The target is a Rieske (2Fe-2S) protein from Actinomycetes, possibly a single domain of it.

Target sequence: MPLGWHDLCPLKDLPEGRPVARRLGYIQLFVLRQGDGVTVLADRCPHLAGPLHQGRLVMEDGEACVVCPWHSSTFRLADGSVKHGPATAPAPVFETRIRRDGTIQVRPGLT

Starting nanobody (both chains are numbered sequentially): DVQLVESGGGLVQPGGSLRLSCAASESSDFYFNMAWYRQGPGEQRELVAVIYGLTFTQYADSVKGRFTISRDNAKNMVYLLMSNLRPEDTAVYYCNRVRAGPWGQGTQVTVSS

Here is the predicted structure of the unmutated complex.
Amino acid sequence: MPLGWHDLCPLKDLPEGRPVARRLGYIQLFVLRQGDGVTVLADRCPHLAGPLHQGRLVMEDGEACVVCPWHSSTFRLADGSVKHGPATAPAPVFETRIRRDGTIQVRPGLT
Amino acid sequence: DVQLVESGGGLVQPGGSLRLSCAASESSDFYFNMAWYRQGPGEQRELVAVIYGLTFTQYADSVKGRFTISRDNAKNMVYLLMSNLRPEDTAVYYCNRVRAGPWGQGTQVTVSS
């Protein structure tokens, strides 16, 4: 994925509160809209590539998390860190911003 | 890119209150998810509060009910209102975009009698 900001989709195209998959080039992204905010992770679980967008959203210890549907690896939505294994590596998080016209832009985070 | 400057820290007694401020110099063409983090002595930096977009907030369990994150987009400001402070809240507090570096200098909060 090239460096810099990439257009993903308009905010209005996302369902409220339900994770969906979106593709950016060869990368499948977990995308979650909450009001006028968006959280974006790599969709493939770092354990064995399970689809995180099909997982459950839970609150654990006051932290919003996604539970992978394959082996229940659990990741914090804010930074992708592992809450529960078997995954040992974090889910990659994408930085997001929203343009005045409502377009969501993303770029790789954590570097 | 965005430069964030934290301020408002200080020494406060247990049970006291403090409001941290985060000044951004970002263009008004975009808005970002914003967060407060903190790092105590010898500890890893931890997430304290997040504001997603303009209004949706989430908090670490350790501060829920005591801290409030908010923003004033007209002023490009993000705030952390801390109430009922405890000694374990002692840390350097950082403001940043979610999953962004580099970090600012932070602002020291010390809760001590």
């Amino acid at each position: 994925m090239p460096l810099g900001w990439h257009d993903l989709c308009p905010l209005k195209d996302l369902p409220e509160g339900r994770p969906v998959a979106r593709r950016l080039g060869y990368i499948q992204l977990f995308v979650l809209r909450q009001g006028d905010g968006v959280t974006v992770l790599a969709d493939r679980c770092p354990h064995l590539a399970g689809p995180l967008h099909q997982g459950r959203l839970v609150m654990e210890d006051g932290e919003a998390c996604v539970v992978c549907p394959w082996h229940s690896s659990t990741f914090r939505l804010a930074d992708g860190s592992v809450k529960h294994g078997p995954a040992t590596a974090p889910a990659p998080v994408f930085e997001t911003r929203i343009r005045r016209d409502g377009t969501i832009q993303v770029r790789p985070g954590l570097t | 890119d965005v430069q964030l400057v934290e301020s408002g820290g200080g020494l406060v007694q247990p049970g006291g209150s403090l409001r941290l401020s985060c000044a951004a110099s970002e263009s008004s063409d975009f808005y970002f998810n914003m967060a407060w983090y903190r790092q105590g002595p010898g500890e890893q930096r931890e997430l304290v509060a997040v504001i997603y977009g303009l209004t949706f907030t989430q908090y670490a369990d350790s501060v829920k009910g005591r801290f409030t994150i908010s923003r004033d987009n007209a002023k490009n400001m993000v705030y952390l209102l801390m109430s009922n402070l405890r000694p374990e809240d002692t840390a350097v507090y950082y403001c940043n975009r979610v999953r962004a570096g580099p970090w600012g200098q932070g602002t020291q909060v010390t809760v001590s009698s």

Every structure and binding outcome here is computed rather than measured.

## Mutant 1

The binder takes four changes: phenylalanine 30 to tyrosine, leucine 54 to tryptophan, arginine 97 to leucine and arginine 99 to glutamine. According to the prediction, they make it far worse at holding the target. In the starting CDR3, Arg97 forms a salt bridge with target Glu95, and Arg99 rests against target Asp79 and Val93. Removing positive charge beside these acids may hurt, but the mutant cannot be placed reliably. The starting nanobody remains the working design.

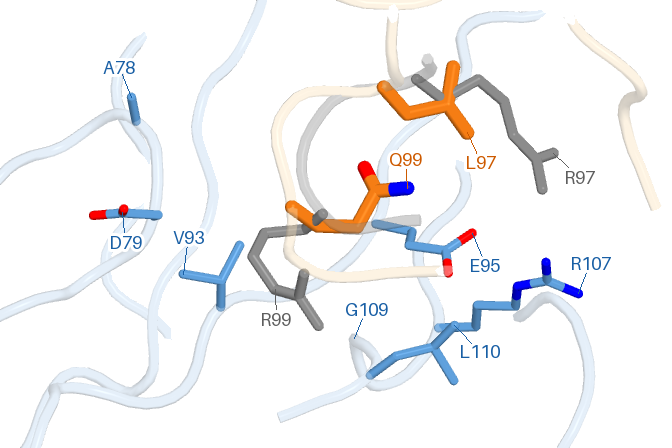
Arginine 99 to glutamine and arginine 97 to leucine (old side chains gray, new orange), with target Asp79, Val93 and Glu95 in blue. Each close-up shows one of several predicted models, with close polar atoms joined by dashes; the text follows the consensus of the predictions, so the two can differ.

## Mutant 2

The changes are phenylalanines 30 and 32 to tyrosine in CDR1, plus leucine 54 to lysine and threonine 55 to serine in CDR2. The model suggests higher affinity, and all are kept. Binder Tyr32 still lies against target Trp5 and Arg97, adding a hydrogen bond to the latter, while Tyr30 preserves the old packing. Binder Ser55 hydrogen-bonds to target Asp36, which threonine hardly reached, and Lys54 may suit that acid too. No single change can take the credit.

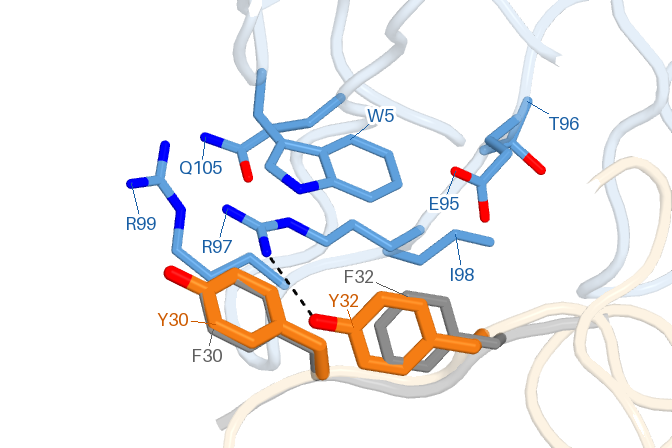
Phenylalanines 30 and 32 to tyrosine, near target Trp5, Arg97 and Arg99.

## Mutant 3

Serine 28 to leucine with tyrosine 31 to phenylalanine is predicted to be strongly unfavorable. Both CDR1 positions keep their backbone hydrogen bonds, to target Arg100 and Ile98 respectively, and binder Asp29 even gains a salt bridge. The contacts don't explain the drop.

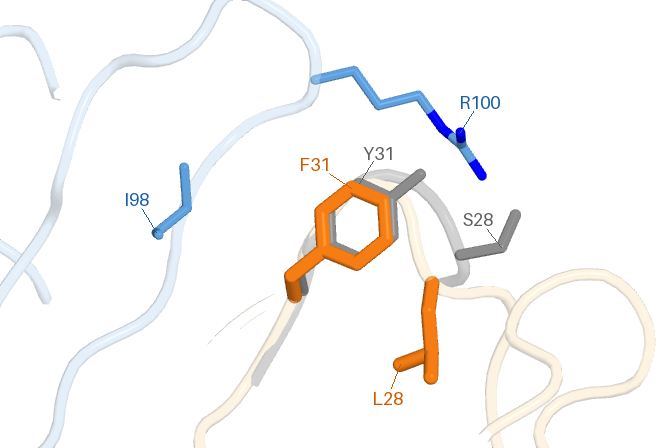
Serine 28 to leucine and tyrosine 31 to phenylalanine, beside target Ile98 and Arg100.

## Mutant 4

When serine 55 to histidine and arginine 99 to glutamine enter the working design, predicted binding declines. Binder His55 holds target Asp36 through its backbone alone. Binder Arg99 reaches the backbone of target Val40, Leu77, Ala78 and Phe94, but of those bonds the shorter glutamine keeps only that to Ala78. Either loss could matter.

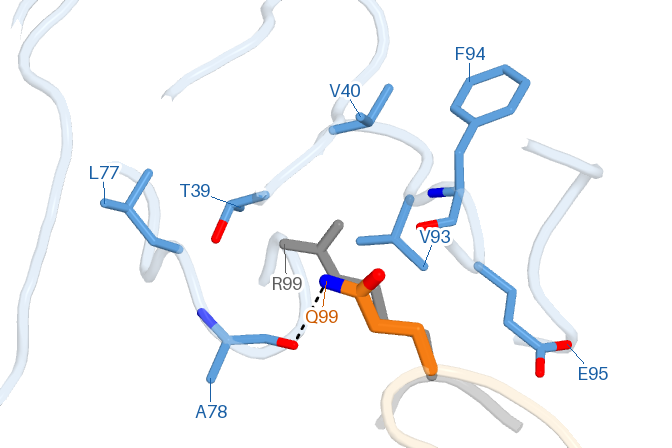
Arginine 99 to glutamine, near target Val40, Leu77, Ala78 and Phe94.

## Mutant 5

This mutant combines tyrosines 30 and 31 to histidine, tyrosine 32 to tryptophan and glycine 101 to tyrosine. The predicted hold on the target is far worse. The original tyrosines line target Trp5 and the strand from Arg97 to Arg99. Their replacements may fit poorly there, but no dependable structure emerges to check.

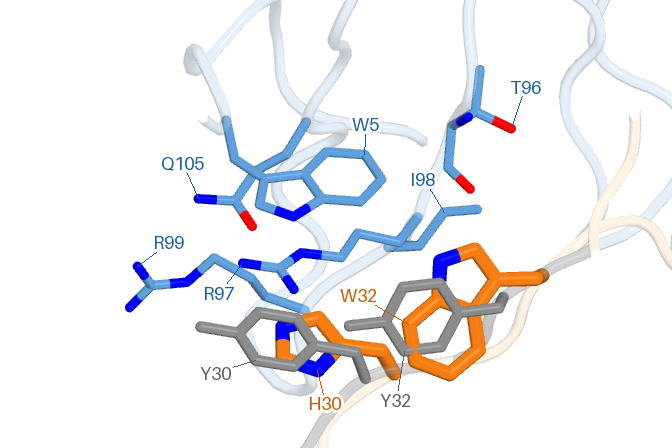
Tyrosine 30 to histidine and tyrosine 32 to tryptophan, near target Trp5, Arg97 and Arg99.

## Mutant 6

The model suggests that tyrosine 30 to leucine with valine 98 to isoleucine raises affinity, and both carry forward. Binder Leu30 still nestles against target Arg97 and Arg99, so a ring seems unnecessary, while Ile98 in CDR3 only grazes the target. Binder Asp29 gains a salt bridge with target Arg100, and binder Asn33 now bonds to target Thr96 backbone to backbone, perhaps reflecting better strand pairing.

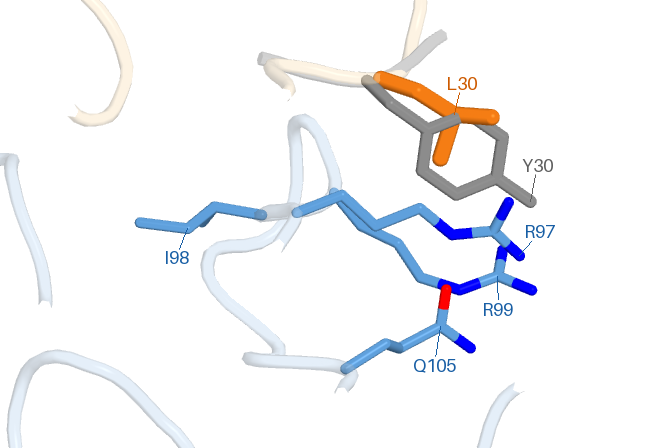
Tyrosine 30 to leucine, beside target Arg97 and Arg99.

## Mutant 7

Phenylalanine 56 to tyrosine has essentially no predicted effect. The CDR2 ring stays against target Gln34 and adds a hydrogen bond to it, which may merely replace bonds to water. The working design keeps phenylalanine.

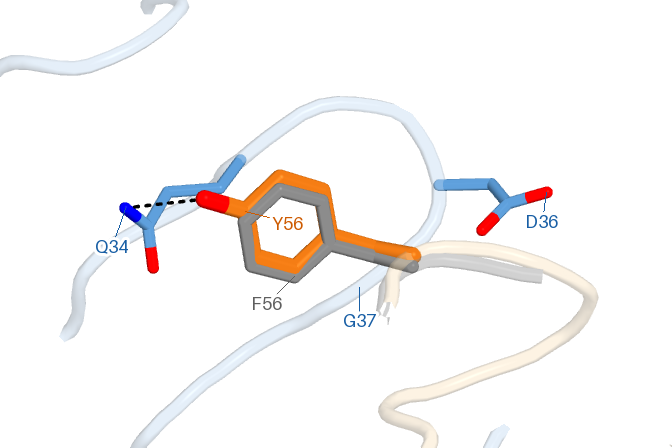
Phenylalanine 56 to tyrosine, near target Gln34 and Asp36.

## Mutant 8

When leucine 30 to proline is introduced, predicted binding falls sharply. Pro30 loses contact with target Arg99, and the backbone bonds from binder Asp29 and Asn33 to target Arg100 and Thr96 disappear. Proline's ring restricts the backbone, probably bending CDR1 away from the target strand.

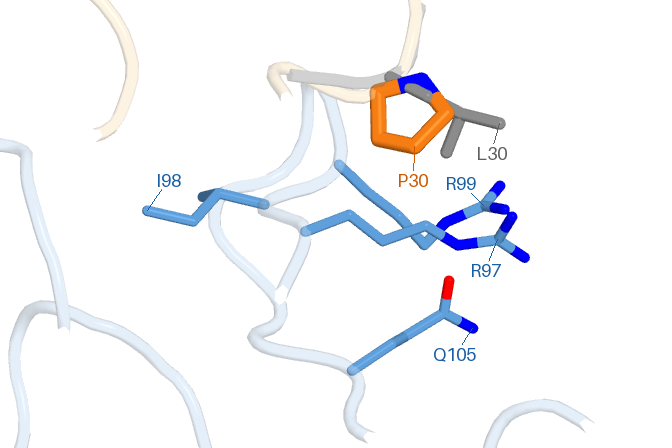
Leucine 30 to proline, beside target Arg97 and Arg99.

## Mutant 9

According to the prediction, leucine 30 to arginine makes the binder far worse at holding the target. Arg30 retains the packing and hydrogen-bonds to target Gln105, but puts a positive charge beside target Arg97 and Arg99. Repulsion is the likely problem, and binder Asp29 also loses its salt bridge.

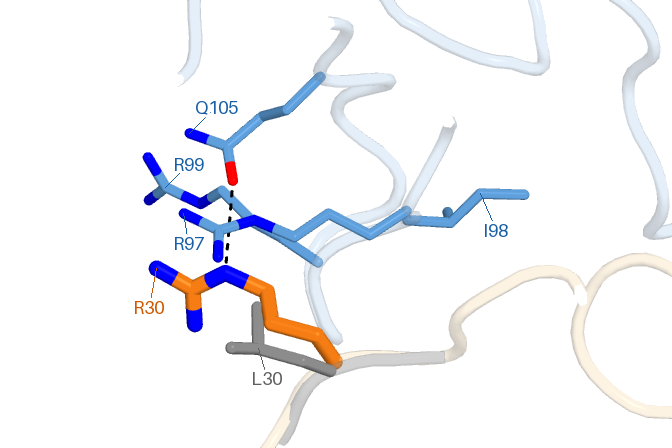
Leucine 30 to arginine, near target Arg97, Arg99 and Gln105.

## Mutant 10

Aspartate 29 to tyrosine with tyrosine 31 to threonine leaves modelled affinity far lower. Both positions normally pair with the target backbone, and tyrosine cannot replace Asp29's salt bridge to target Arg100. That is a plausible cost, though the mutant's placement is too uncertain to tell.

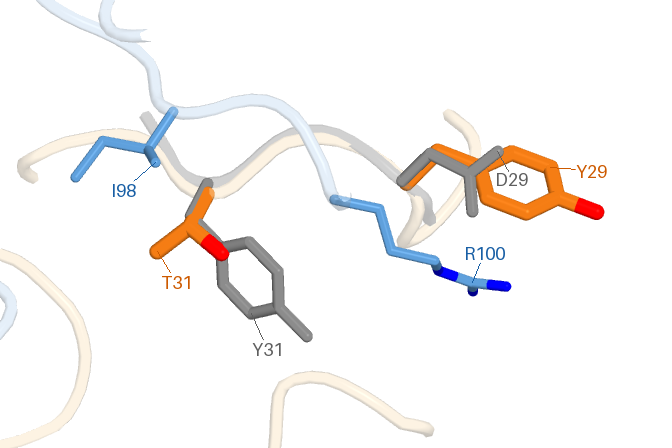
Aspartate 29 to tyrosine and tyrosine 31 to threonine, beside target Ile98 and Arg100.

## Mutant 11

Together, glycine 53 to asparagine, phenylalanine 56 to lysine, glutamine 58 to threonine and arginine 99 to serine are computed to be strongly unfavorable. Binder Asn53 gains hydrogen bonds to target Val38 and Thr96. However, binder positions 54 and 56 lose their backbone bonds to target Asp36, and Ser99 no longer reaches target Asp79 or Val93. The losses apparently outweigh the gains.

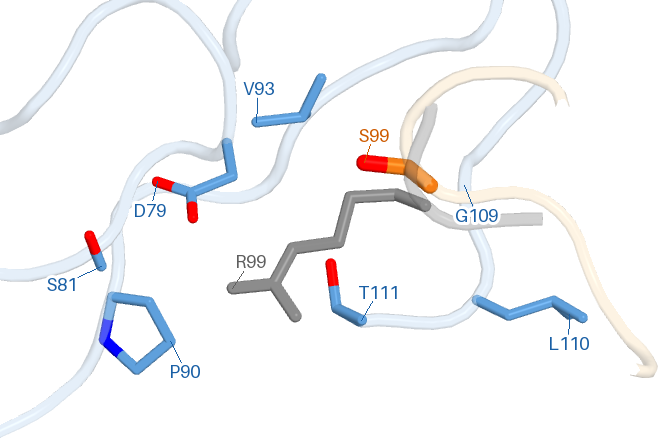
Arginine 99 to serine, near target Asp79, Val93 and Leu110.

## Mutant 12

With arginine 97 to tyrosine and arginine 99 to valine in CDR3, predicted binding declines. Tyr97 removes a like charge near target Arg107 but makes little contact. Val99 sits against target Val93, Glu95 and Gly109, without arginine's bonds to target Asp79 and Leu110. Packing alone seems a poor substitute.

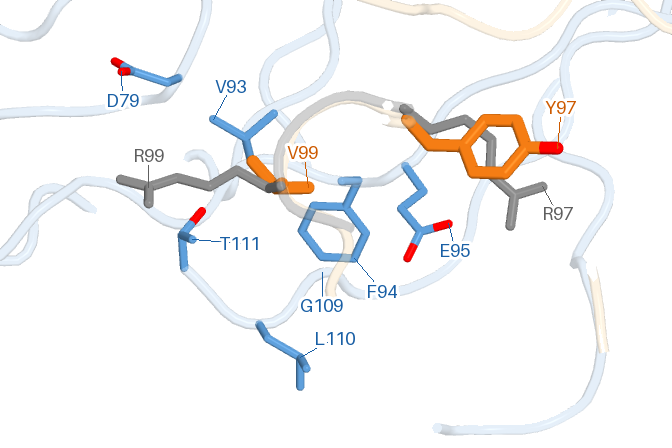
Arginine 97 to tyrosine and arginine 99 to valine, near target Asp79, Val93 and Glu95.

## Mutant 13

Tyrosine 52 to arginine is predicted to make the binder better at holding the target, and it joins the working design. Tyrosine rests on target Gly37, whereas arginine also reaches target Thr39 and hydrogen-bonds to it. This lone CDR2 change earns the credit, probably through its long, flexible reach, even though binder Asp61 loses a bond to target Gly62.

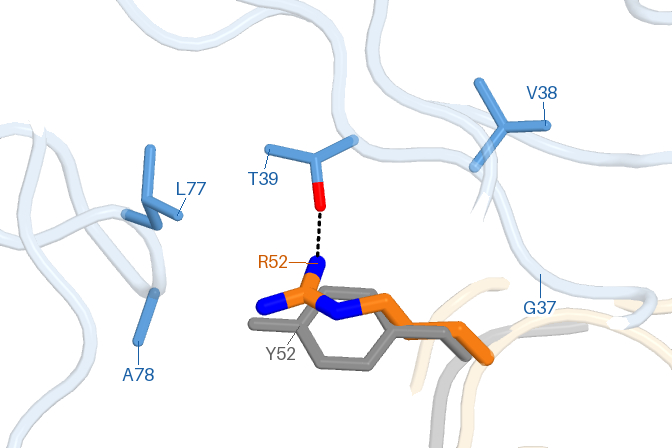
Tyrosine 52 to arginine, beside target Gly37 and Thr39.

## Mutant 14

Next come tyrosine 31 to valine, arginine 52 to serine, phenylalanine 56 to threonine and arginine 99 to asparagine. The model suggests far lower affinity. Shorter side chains presumably give up contact with target Thr39, Gln34 and Val93, but there is no trustworthy complex to confirm it.

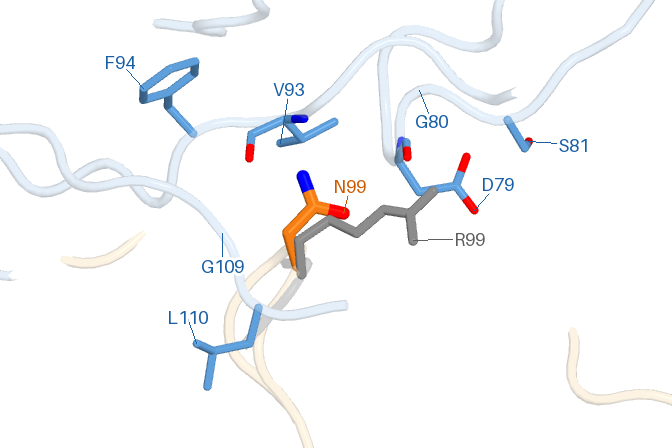
Arginine 99 to asparagine, overlaid on the working design's pose near target Asp79 and Val93.

## Mutant 15

Tyrosine 31 to phenylalanine with alanine 100 to leucine is predicted to be about neutral, and neither is kept. Binder Phe31 retains its backbone bond and now touches target Arg100, while binder Leu100 meets target Glu95, with no evident benefit. This points toward Leu28 as the trouble in mutant 3, although the backgrounds differ.

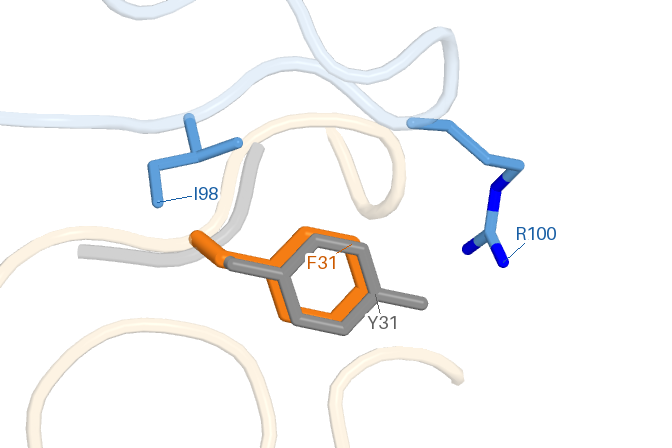
Tyrosine 31 to phenylalanine, beside target Ile98 and Arg100.

## Mutant 16

When aspartate 29 to glutamate, tyrosine 31 to valine, asparagine 33 to serine and phenylalanine 56 to histidine are introduced, predicted binding declines. Glu29 keeps the charge but not the salt bridge to target Arg100, suggesting that length matters. Binder Ser28 also loses its bond to that arginine, and binder Ser55 lets go of target Asp36, so the cause may be shared.

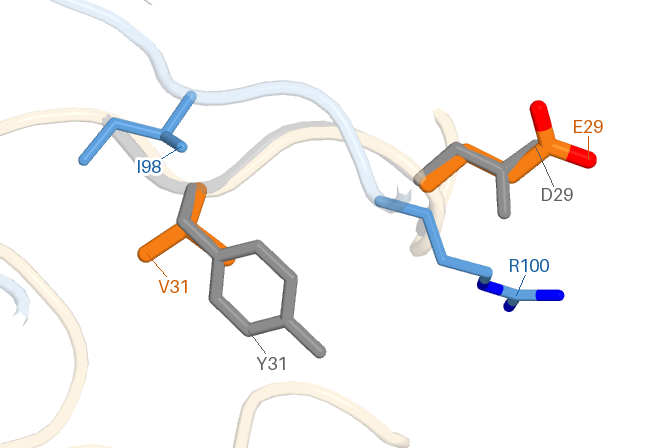
Aspartate 29 to glutamate and tyrosine 31 to valine, near target Ile98 and Arg100.

## Mutant 17

Serine 28 to alanine, leucine 30 to proline, tyrosine 32 to phenylalanine and serine 55 to glycine make the predicted hold far worse. No reliable binding geometry emerges. Proline is already damaging alone, and positions 32 and 55 lose the hydroxyls that bond to target Arg97 and Asp36, which may add to the cost.

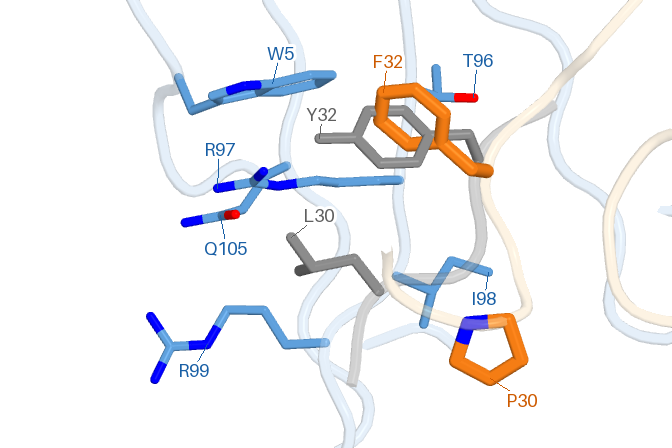
Leucine 30 to proline and tyrosine 32 to phenylalanine, near target Trp5, Arg97 and Arg99.

## Mutant 18

Tyrosine 31 to aspartate, tyrosine 32 to glutamine, serine 55 to threonine and arginine 99 to asparagine leave modelled affinity far lower. Binder Asp31 and Thr55 preserve the existing bonds. Binder Gln32 trades its bond to target Arg97 for one to Glu95, while binder Asn99 loses target Val93 and Leu110, making these the more visible suspects.

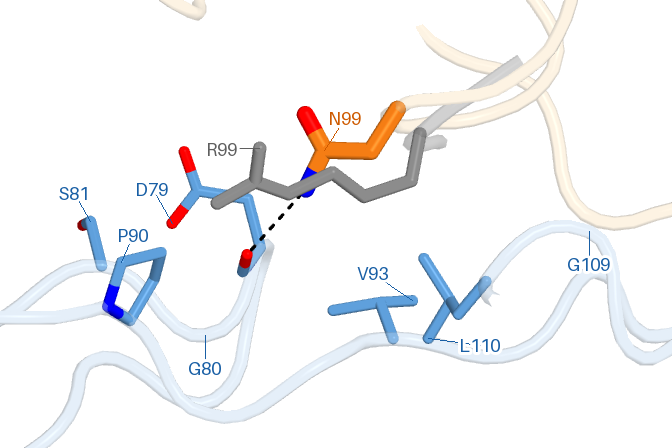
Arginine 99 to asparagine, near target Asp79, Val93 and Leu110.

## What the target wants

The best design combines mutants 2, 6 and 13 and is predicted to bind far better than the start: DVQLVESGGGLVQPGGSLRLSCAASESSDLYYNMAWYRQGPGEQRELVAVIRGKSFTQYADSVKGRFTISRDNAKNMVYLLMSNLRPEDTAVYYCNRIRAGPWGQGTQVTVSS

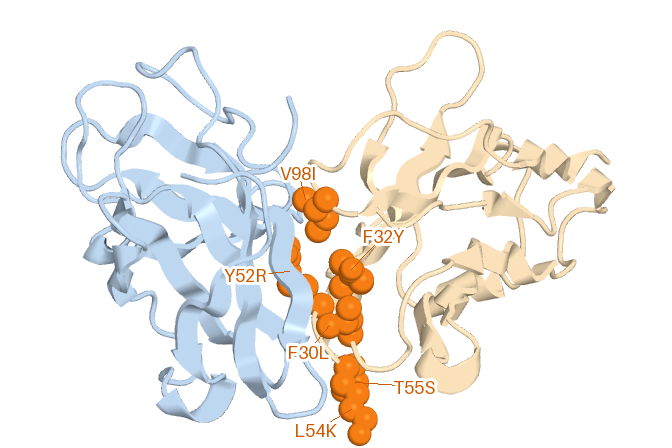
The final complex, with the target pale blue, the binder pale orange and the changed side chains as orange spheres.

The predictions favor a CDR1 whose backbone, at positions 29, 31 and 33, pairs with the target from Thr96 to Arg100. They prefer aspartate at 29 for target Arg100, an uncharged packing residue such as leucine at 30, and tyrosine at 32 for target Trp5 and Arg97.

In CDR2, they favor arginine at 52 reaching target Thr39. Lys54 and a small hydroxyl at 55 appear to suit target Asp36, and either phenylalanine or tyrosine serves at 56. In CDR3, long, positive Arg99 seems best beside target Asp79 and Val93. Every mutant replacing it fares worse, though none tests it alone.

The clearest things to avoid are proline or arginine at binder position 30. Be wary, too, of gaining a contact at the expense of backbone hydrogen bonds, since extra contacts alone often bring no predicted benefit.